Mutational analysis of a nanobody designed against a YbaB/EbfC family protein

The target was a YbaB/EbfC family nucleoid-associated protein from Saccharothrix.

Target sequence: MDPAAYRRLADHLRAVRQGMAGIRASADSPDGLITATVDARGELLDLELNPRVYRDPDADGLSGRIVATVAEATRLAQDQVAALTKRLMP

Starting nanobody, numbered sequentially along the chain: QVQLVESGGGLVQAGGSLRLSCAASGSADVLRRMGWYRQAPGKQRDFLAVILRAGATKYADSVKGRFTISRDNAKNTAYLQMNSLKVEDTAVYYCAAAREPGYDPDYWGQGTQVTVSS

The predicted pose of the binder on its target:
Amino acid sequence: MDPAAYRRLADHLRAVRQGMAGIRASADSPDGLITATVDARGELLDLELNPRVYRDPDADGLSGRIVATVAEATRLAQDQVAALTKRLMP
Amino acid sequence: QVQLVESGGGLVQAGGSLRLSCAASGSADVLRRMGWYRQAPGKQRDFLAVILRAGATKYADSVKGRFTISRDNAKNTAYLQMNSLKVEDTAVYYCAAAREPGYDPDYWGQGTQVTVSS
Repeated sequence: MDPAAYRRLADHLRAVRQGMAGIRASADSPDGLITATVDARGELLDLELNPRVYRDPDADGLSGRIVATVAEATRLAQDQVAALTKRLMP
Repeated sequence: QVQLVESGGGLVQAGGSLRLSCAASGSADVLRRMGWYRQAPGKQRDFLAVILRAGATKYADSVKGRFTISRDNAKNTAYLQMNSLKVEDTAVYYCAAAREPGYDPDYWGQGTQVTVSS
């Protein structure tokens, strides 16, 4: 195995790891009252709820909108990971 | 209560760069969102960029790729790095901040003039 090829691969993987650590993706619910932010792994970093969500006390509806908003943020994070990988490993 | 103070505006030649700062004081730990807007004479105030406390960013199409928003949560300060400036970027630039999603900003700075000469 070529030692220089190993070093280049290791450098590329390190760059991908560093870039992934900085990924933050957010999505808004359609009404704009819910915002979810996730990292590159899809882990939820923050969930913002406008107090107006409590004006209609529908817990199942709110839960569903939260789940959908988090899922959309996760899809956006996956897109950013894909874009980063293409940029760093052509 | 929160006060926002912009700095870093001025005169710059087209193609140049400028970095704006927005320092938040008072009860600034409640700010989940910090952002930048601008207003040219005779025009409406336009959204440019926003950064969430967790670090996610969003940009207007007109500045995407040229402007970069960042924030330092420890200093309650947001920054706007503006590259490849054009005469059309001439405007008063306003810092804005909000506690929650879905509404106009809760707080506004007084604005800083940016003038791009050809």

All structures and effects on binding were computed rather than measured, each outcome reflecting how a predicted interface was judged.

1. Mutating Val30 to Ile and Leu31 to Ile in the nanobody's CDR1 was predicted to be beneficial. Neither position held a persistent contact with the target before or after, so the contacts did not explain the gain. This variant became the incumbent, the design on which further mutations were made.

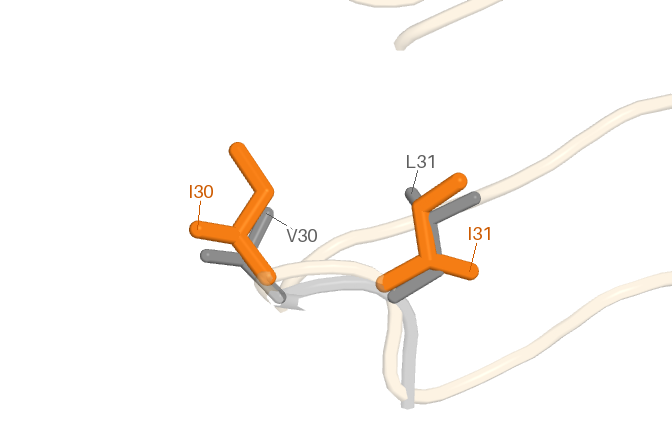
Val30 to Ile and Leu31 to Ile, with old side chains gray and new ones orange; target residues, blue elsewhere, are too distant to appear. Here and below, any dashes link polar atoms that lie close in one sampled model; the text follows the consensus of the predictions, so the two can differ.

2. With Arg32 to Tyr in CDR1, predicted affinity was far lower. The arginine had formed a salt bridge with target Asp46 and rested against Glu48, whereas the variant could not be placed reliably. A neutral ring probably suited this acidic strand poorly.

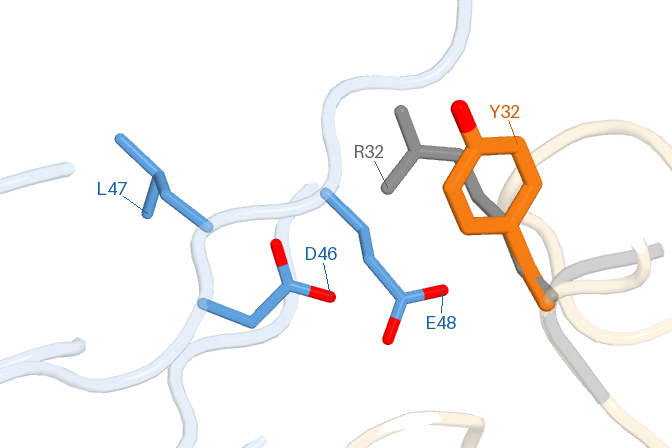
Arg32 to Tyr, overlaid on the incumbent's pose, with target Asp46, Leu47 and Glu48.

3. Combining Arg32 to Tyr with Pro101 to Ala and Tyr103 to Ser in CDR3 made the modelled interaction much weaker. Pro101 had nestled against target Leu33, Glu48, Leu49 and Asn50, with a backbone hydrogen bond to Asn50, while Tyr103 only grazed Asn50 and Arg52. No dependable complex emerged, but Tyr32 alone had already had that effect.

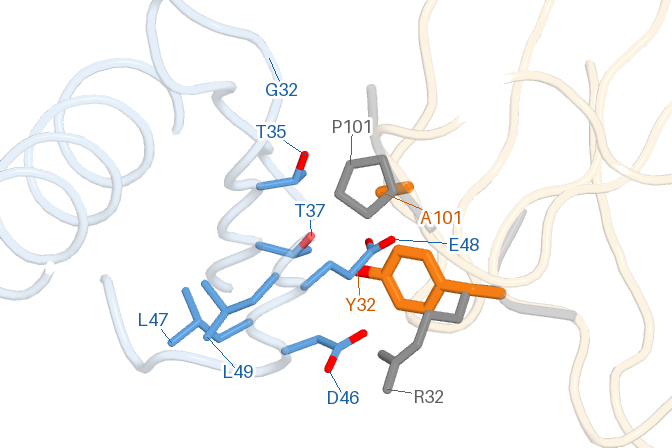
Pro101 to Ala and Arg32 to Tyr, overlaid on the incumbent's pose, near target Asp46, Glu48 and Leu49.

4. Arg32 to Lys with Pro101 to Val was expected to reduce affinity sharply. Lysine preserved the positive charge that had faced target Asp46, yet the binding mode became uncertain. The loss of arginine's reach, proline's rigidity or both could have been responsible.

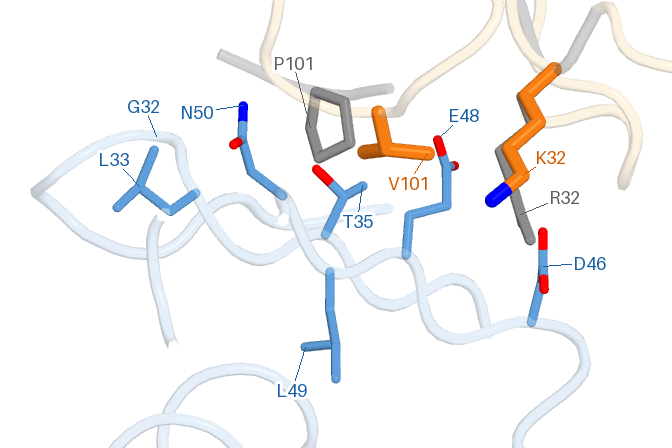
Pro101 to Val and Arg32 to Lys, overlaid on the incumbent's pose, near target Leu33, Asp46 and Glu48.

5. Gly102 to Glu and Tyr103 to Leu, both in CDR3, were together predicted to be strongly deleterious. Gly102 had shared a main-chain hydrogen bond with Gly32 in a target loop, and the variant found no convincing orientation. A side chain may have obstructed that close approach, although neither mutation was isolated.

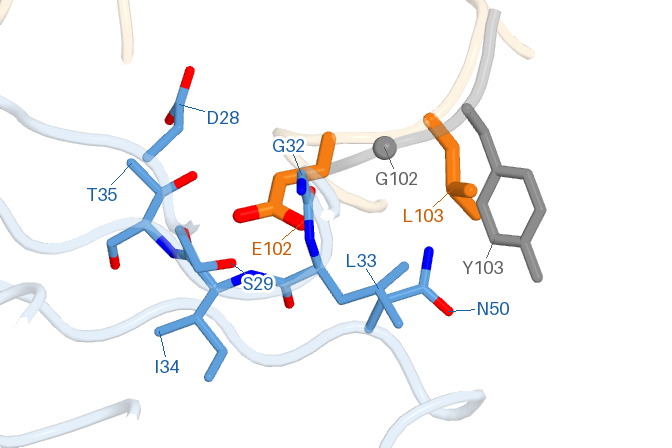
Gly102 to Glu and Tyr103 to Leu, overlaid on the incumbent's pose, near target Asp28, Gly32 and Asn50.

6. Lys58 to His in CDR2 lowered predicted affinity. A salt bridge with target Asp28 gave way to a hydrogen bond with Ser26. Shorter and mostly uncharged, histidine was apparently a poorer partner for this stretch of strand.

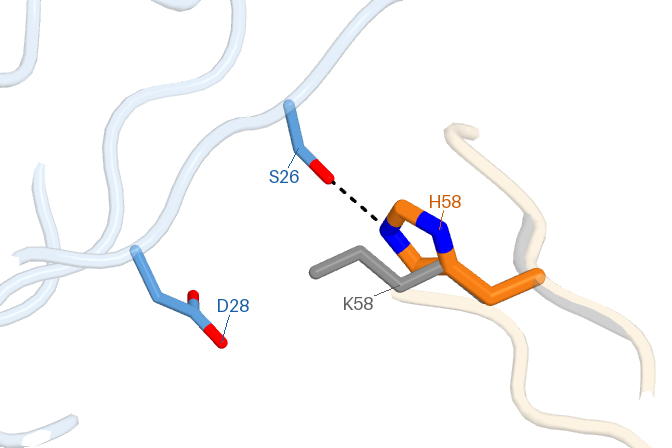
Lys58 to His, with target Ser26 and Asp28.

7. The modelled interaction became far weaker with Gly102 to Ser alone. The nanobody, previously hydrogen-bonded here to target Gly32, no longer had a well-defined placement. Such a cost for a small side chain suggested tight space or a backbone conformation that favors glycine.

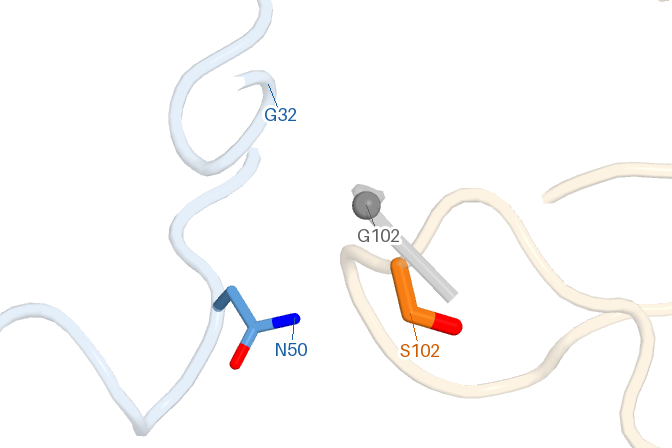
Gly102 to Ser, overlaid on the incumbent's pose, with target Gly32 and Asn50.

8. Gly102 to Tyr was also predicted to be highly deleterious. No reliable arrangement replaced the one that had paired the backbone with target Gly32. Since small and bulky replacements fared alike, losing glycine itself was the likely problem.

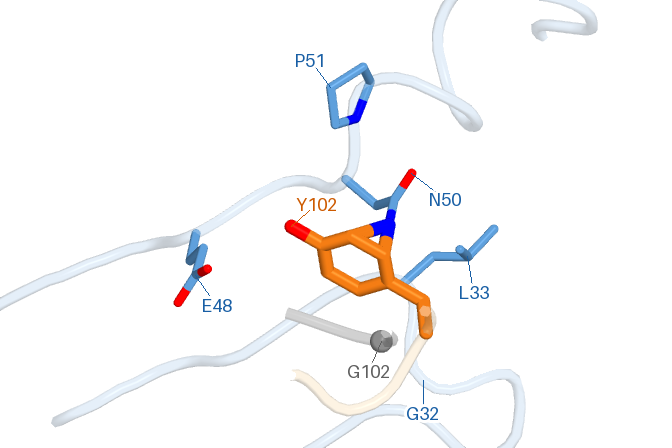
Gly102 to Tyr, near target Gly32, Leu33 and Asn50.

9. Arg33 to Ile in CDR1 with Ala54 to Val in CDR2 gave much lower predicted affinity. Arg33 had made a hydrogen bond to target Thr35 and a salt bridge to Glu48; Ala54 had lain against Thr37, with a backbone hydrogen bond to Arg24. The variant's position was unresolved. Isoleucine could supply neither polar contact, but valine's added bulk may also have mattered.

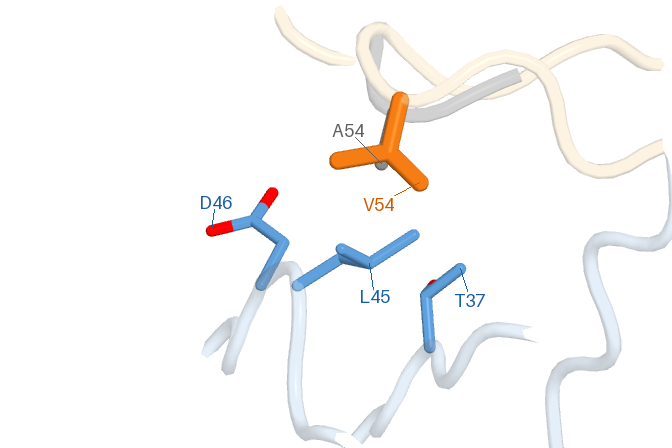
Ala54 to Val, overlaid on the incumbent's pose, with target Thr37, Leu45 and Asp46.

10. Pairing Arg33 to Ser with Tyr103 to Trp was expected to reduce affinity greatly. No trustworthy complex was obtained. Serine lacked the length and charge with which arginine had engaged target Thr35 and Glu48, a plausible cause that could not be separated from the tryptophan.

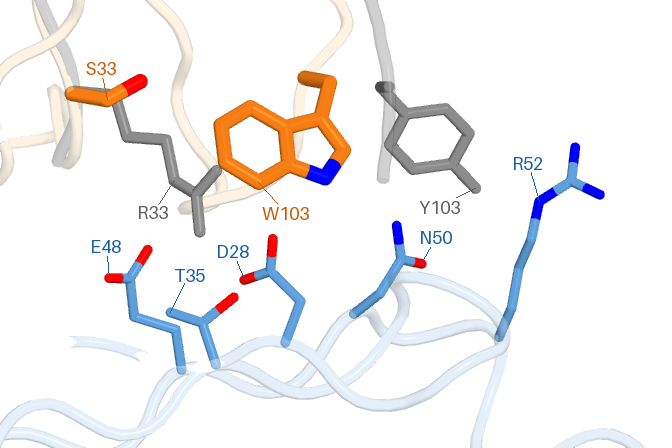
Tyr103 to Trp and Arg33 to Ser, overlaid on the incumbent's pose, near target Thr35, Glu48 and Arg52.

11. Ala28 to Val in CDR1, with Glu100 to Gln and Tyr103 to Glu in CDR3, strengthened the modelled interaction. Where tyrosine had only brushed the target, Glu103 formed a hydrogen bond with Asn50 and a salt bridge with the helical residue Arg52. Gln100 still lay against target Asn50 and Pro51, and nanobody position 28 had no lasting contact in either form. The new polar contacts were the most visible explanation, though not tested alone. All three mutations entered the incumbent.

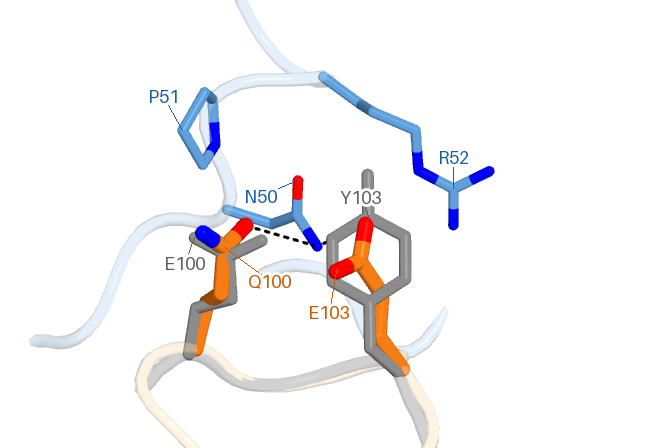
Glu100 to Gln and Tyr103 to Glu, with target Asn50, Pro51 and Arg52.

12. Predicted affinity fell steeply with Arg33 to Tyr. In this incumbent, the arginine bridged target Asp28 and Glu48 and hydrogen-bonded to Thr35; without it, no binding mode could be assigned with confidence. This single mutation suggested that a long, positive side chain was needed between the two carboxylates.

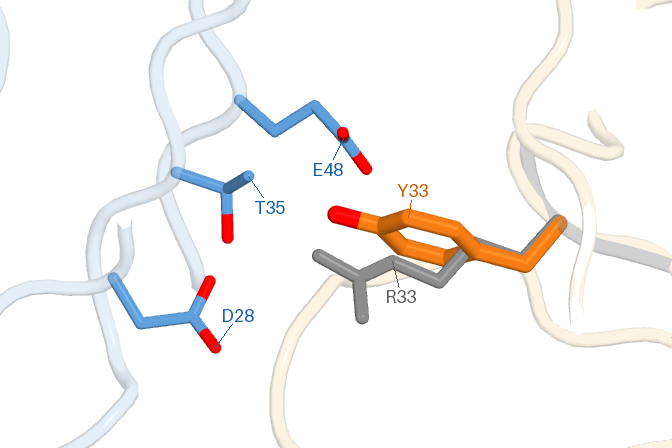
Arg33 to Tyr, overlaid on the incumbent's pose, with target Asp28, Thr35 and Glu48.

13. Gln100 to Tyr was expected to enhance affinity. The residue kept the same target partners, Asn50 and Pro51, but an aromatic face may have fitted the proline ring better. Elsewhere, Arg53 in CDR2 gained a salt bridge with target Asp46, so part of the benefit could have been indirect. Tyr100 was carried forward.

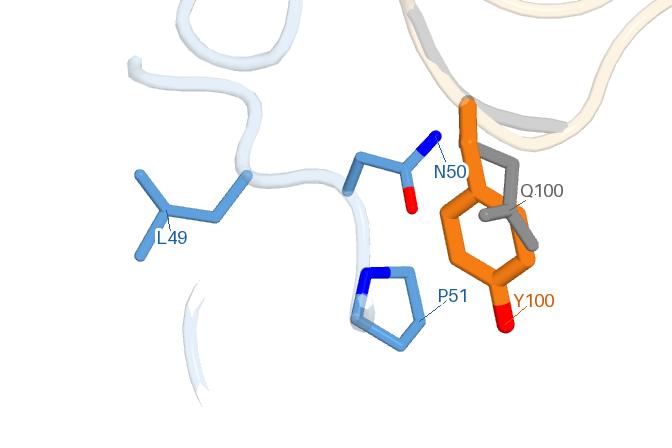
Gln100 to Tyr, with target Leu49, Asn50 and Pro51.

14. Arg53 to Thr and Gly55 to Lys in CDR2, together with Pro101 to Leu, were predicted to be severely deleterious. The variant had no clear docking geometry. It removed the charge paired with target Asp46, added a positive charge near target Arg24 and replaced the closely packed proline, any of which might have contributed.

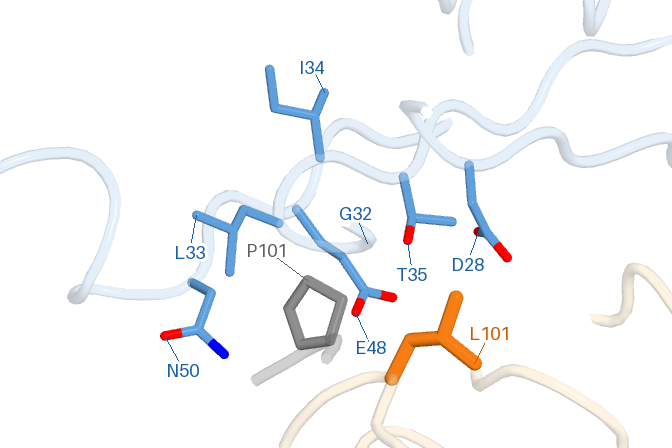
Pro101 to Leu, near target Leu33, Glu48 and Asn50.

15. Pro101 to Trp left the modelled interaction much weaker. Tryptophan abandoned proline's contacts with target Leu33 and Glu48 through Asn50, instead lying against Asp28 and Gly32 and hydrogen-bonding to Asp28. The nanobody also lost its Arg53 salt bridge and Gly102 main-chain bond. The large indole seemingly could not occupy proline's site and disturbed the surrounding interface.

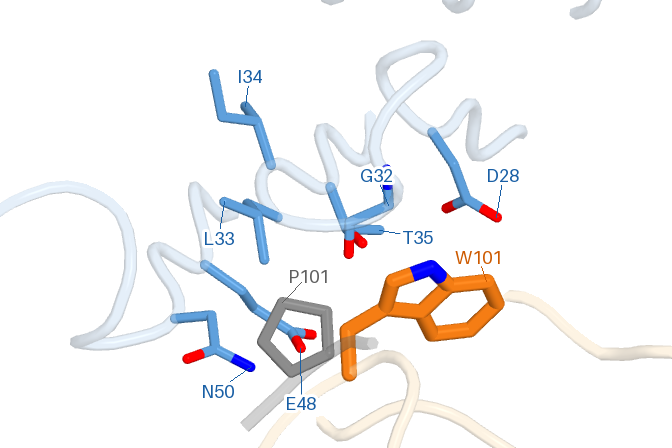
Pro101 to Trp, near target Asp28, Gly32, Leu33 and Glu48.

16. For Arg33 to Gln, Leu52 to Gln and Pro101 to Glu, predicted affinity was far lower. Leu52 in CDR2 had only skimmed target Ser26, Thr35, Thr37 and Glu48, and the variant's contacts could not be established. Removing a positive charge and adding a negative one near target Glu48 was probably unfavorable, though the individual effects remained unknown.

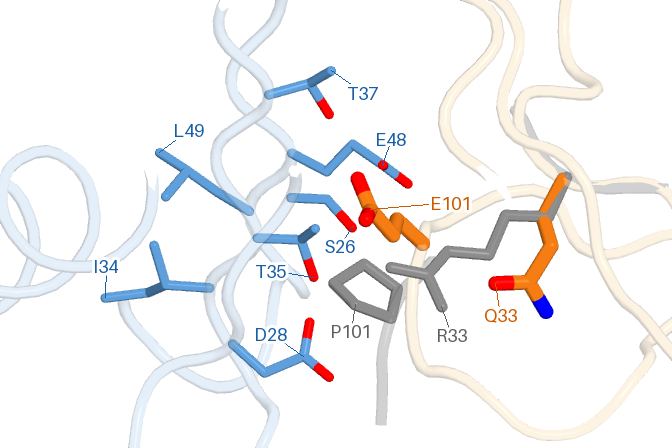
Pro101 to Glu and Arg33 to Gln, overlaid on the incumbent's pose, near target Asp28, Thr35 and Glu48.

17. Ala54 to Phe with Tyr100 to Val was expected to reduce affinity. Phe54 kept the backbone bond to target Arg24 but leaned on Leu45 and Asp46 instead of Thr37, while Val100 still met Asn50 and Pro51. Nanobody Arg32 gained a salt bridge to target Glu48 as Arg53 lost its bridge to Asp46. Either crowding near Asp46 or valine's smaller surface could have accounted for the decline.

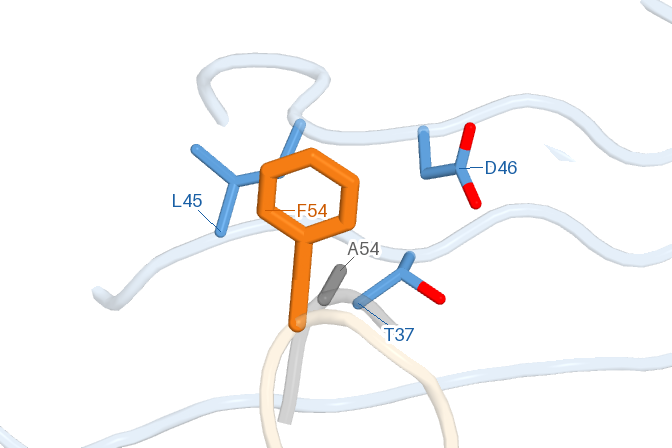
Ala54 to Phe, with target Thr37, Leu45 and Asp46.

18. Arg33 to Tyr, Pro101 to Lys and Gly102 to His greatly weakened the modelled interaction. Tyr33 touched and hydrogen-bonded to target Glu48 but offered no salt bridge, and His102 made no stable contact. Lys101 formed a backbone bond with target Glu48 and a salt bridge with Asp28, apparently displacing nanobody Lys58, while Glu103 lost its bond to target Asn50. The new contacts seemed insufficient to offset those losses.

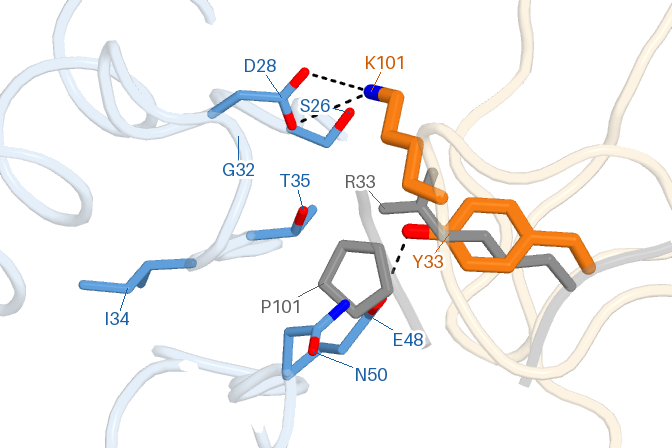
Pro101 to Lys and Arg33 to Tyr, near target Asp28, Thr35 and Glu48.

The best design was the incumbent from trial 13, carrying Ala28 to Val, Val30 to Ile, Leu31 to Ile, Glu100 to Tyr (by way of Gln) and Tyr103 to Glu. Its interface was modelled with confidence, and its predicted affinity was far higher than that of the starting nanobody.

Final sequence: QVQLVESGGGLVQAGGSLRLSCAASGSVDIIRRMGWYRQAPGKQRDFLAVILRAGATKYADSVKGRFTISRDNAKNTAYLQMNSLKVEDTAVYYCAAARYPGEDPDYWGQGTQVTVSS

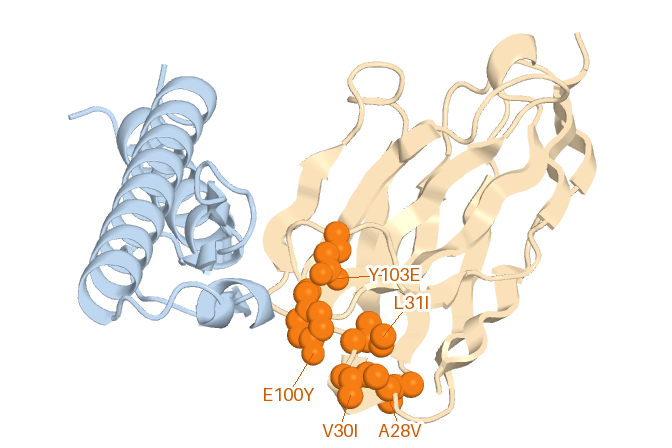
The final complex, with the target pale blue, the nanobody pale orange and side chains that differ from the start as orange spheres.

Overall, the predictions favored positive side chains facing the target's acidic strands: nanobody Arg32 and Arg33 at Glu48, Arg53 at Asp46 and Lys58 at Asp28. Single mutations supported this at positions 32, 33 and 58, whereas the case for Arg53 rested mainly on its contact. In CDR3, they favored a compact proline at 101, against target Leu33 and Glu48 through Asn50, followed by a glycine whose backbone could meet target Gly32.

Room for predicted improvement lay on either side of that pair, with an aromatic residue at 100 against target Pro51 and, less certainly, glutamate at 103, which kept its bond to target Asn50 in the final model but not its bridge to Arg52. A small residue at 54 appeared to suit target Thr37, while the contacts gave no reason for the branched residues retained in CDR1. The predictions argued against neutralizing the basic residues, replacing Pro101 or adding a side chain at 102, even where the replacement made new contacts of its own.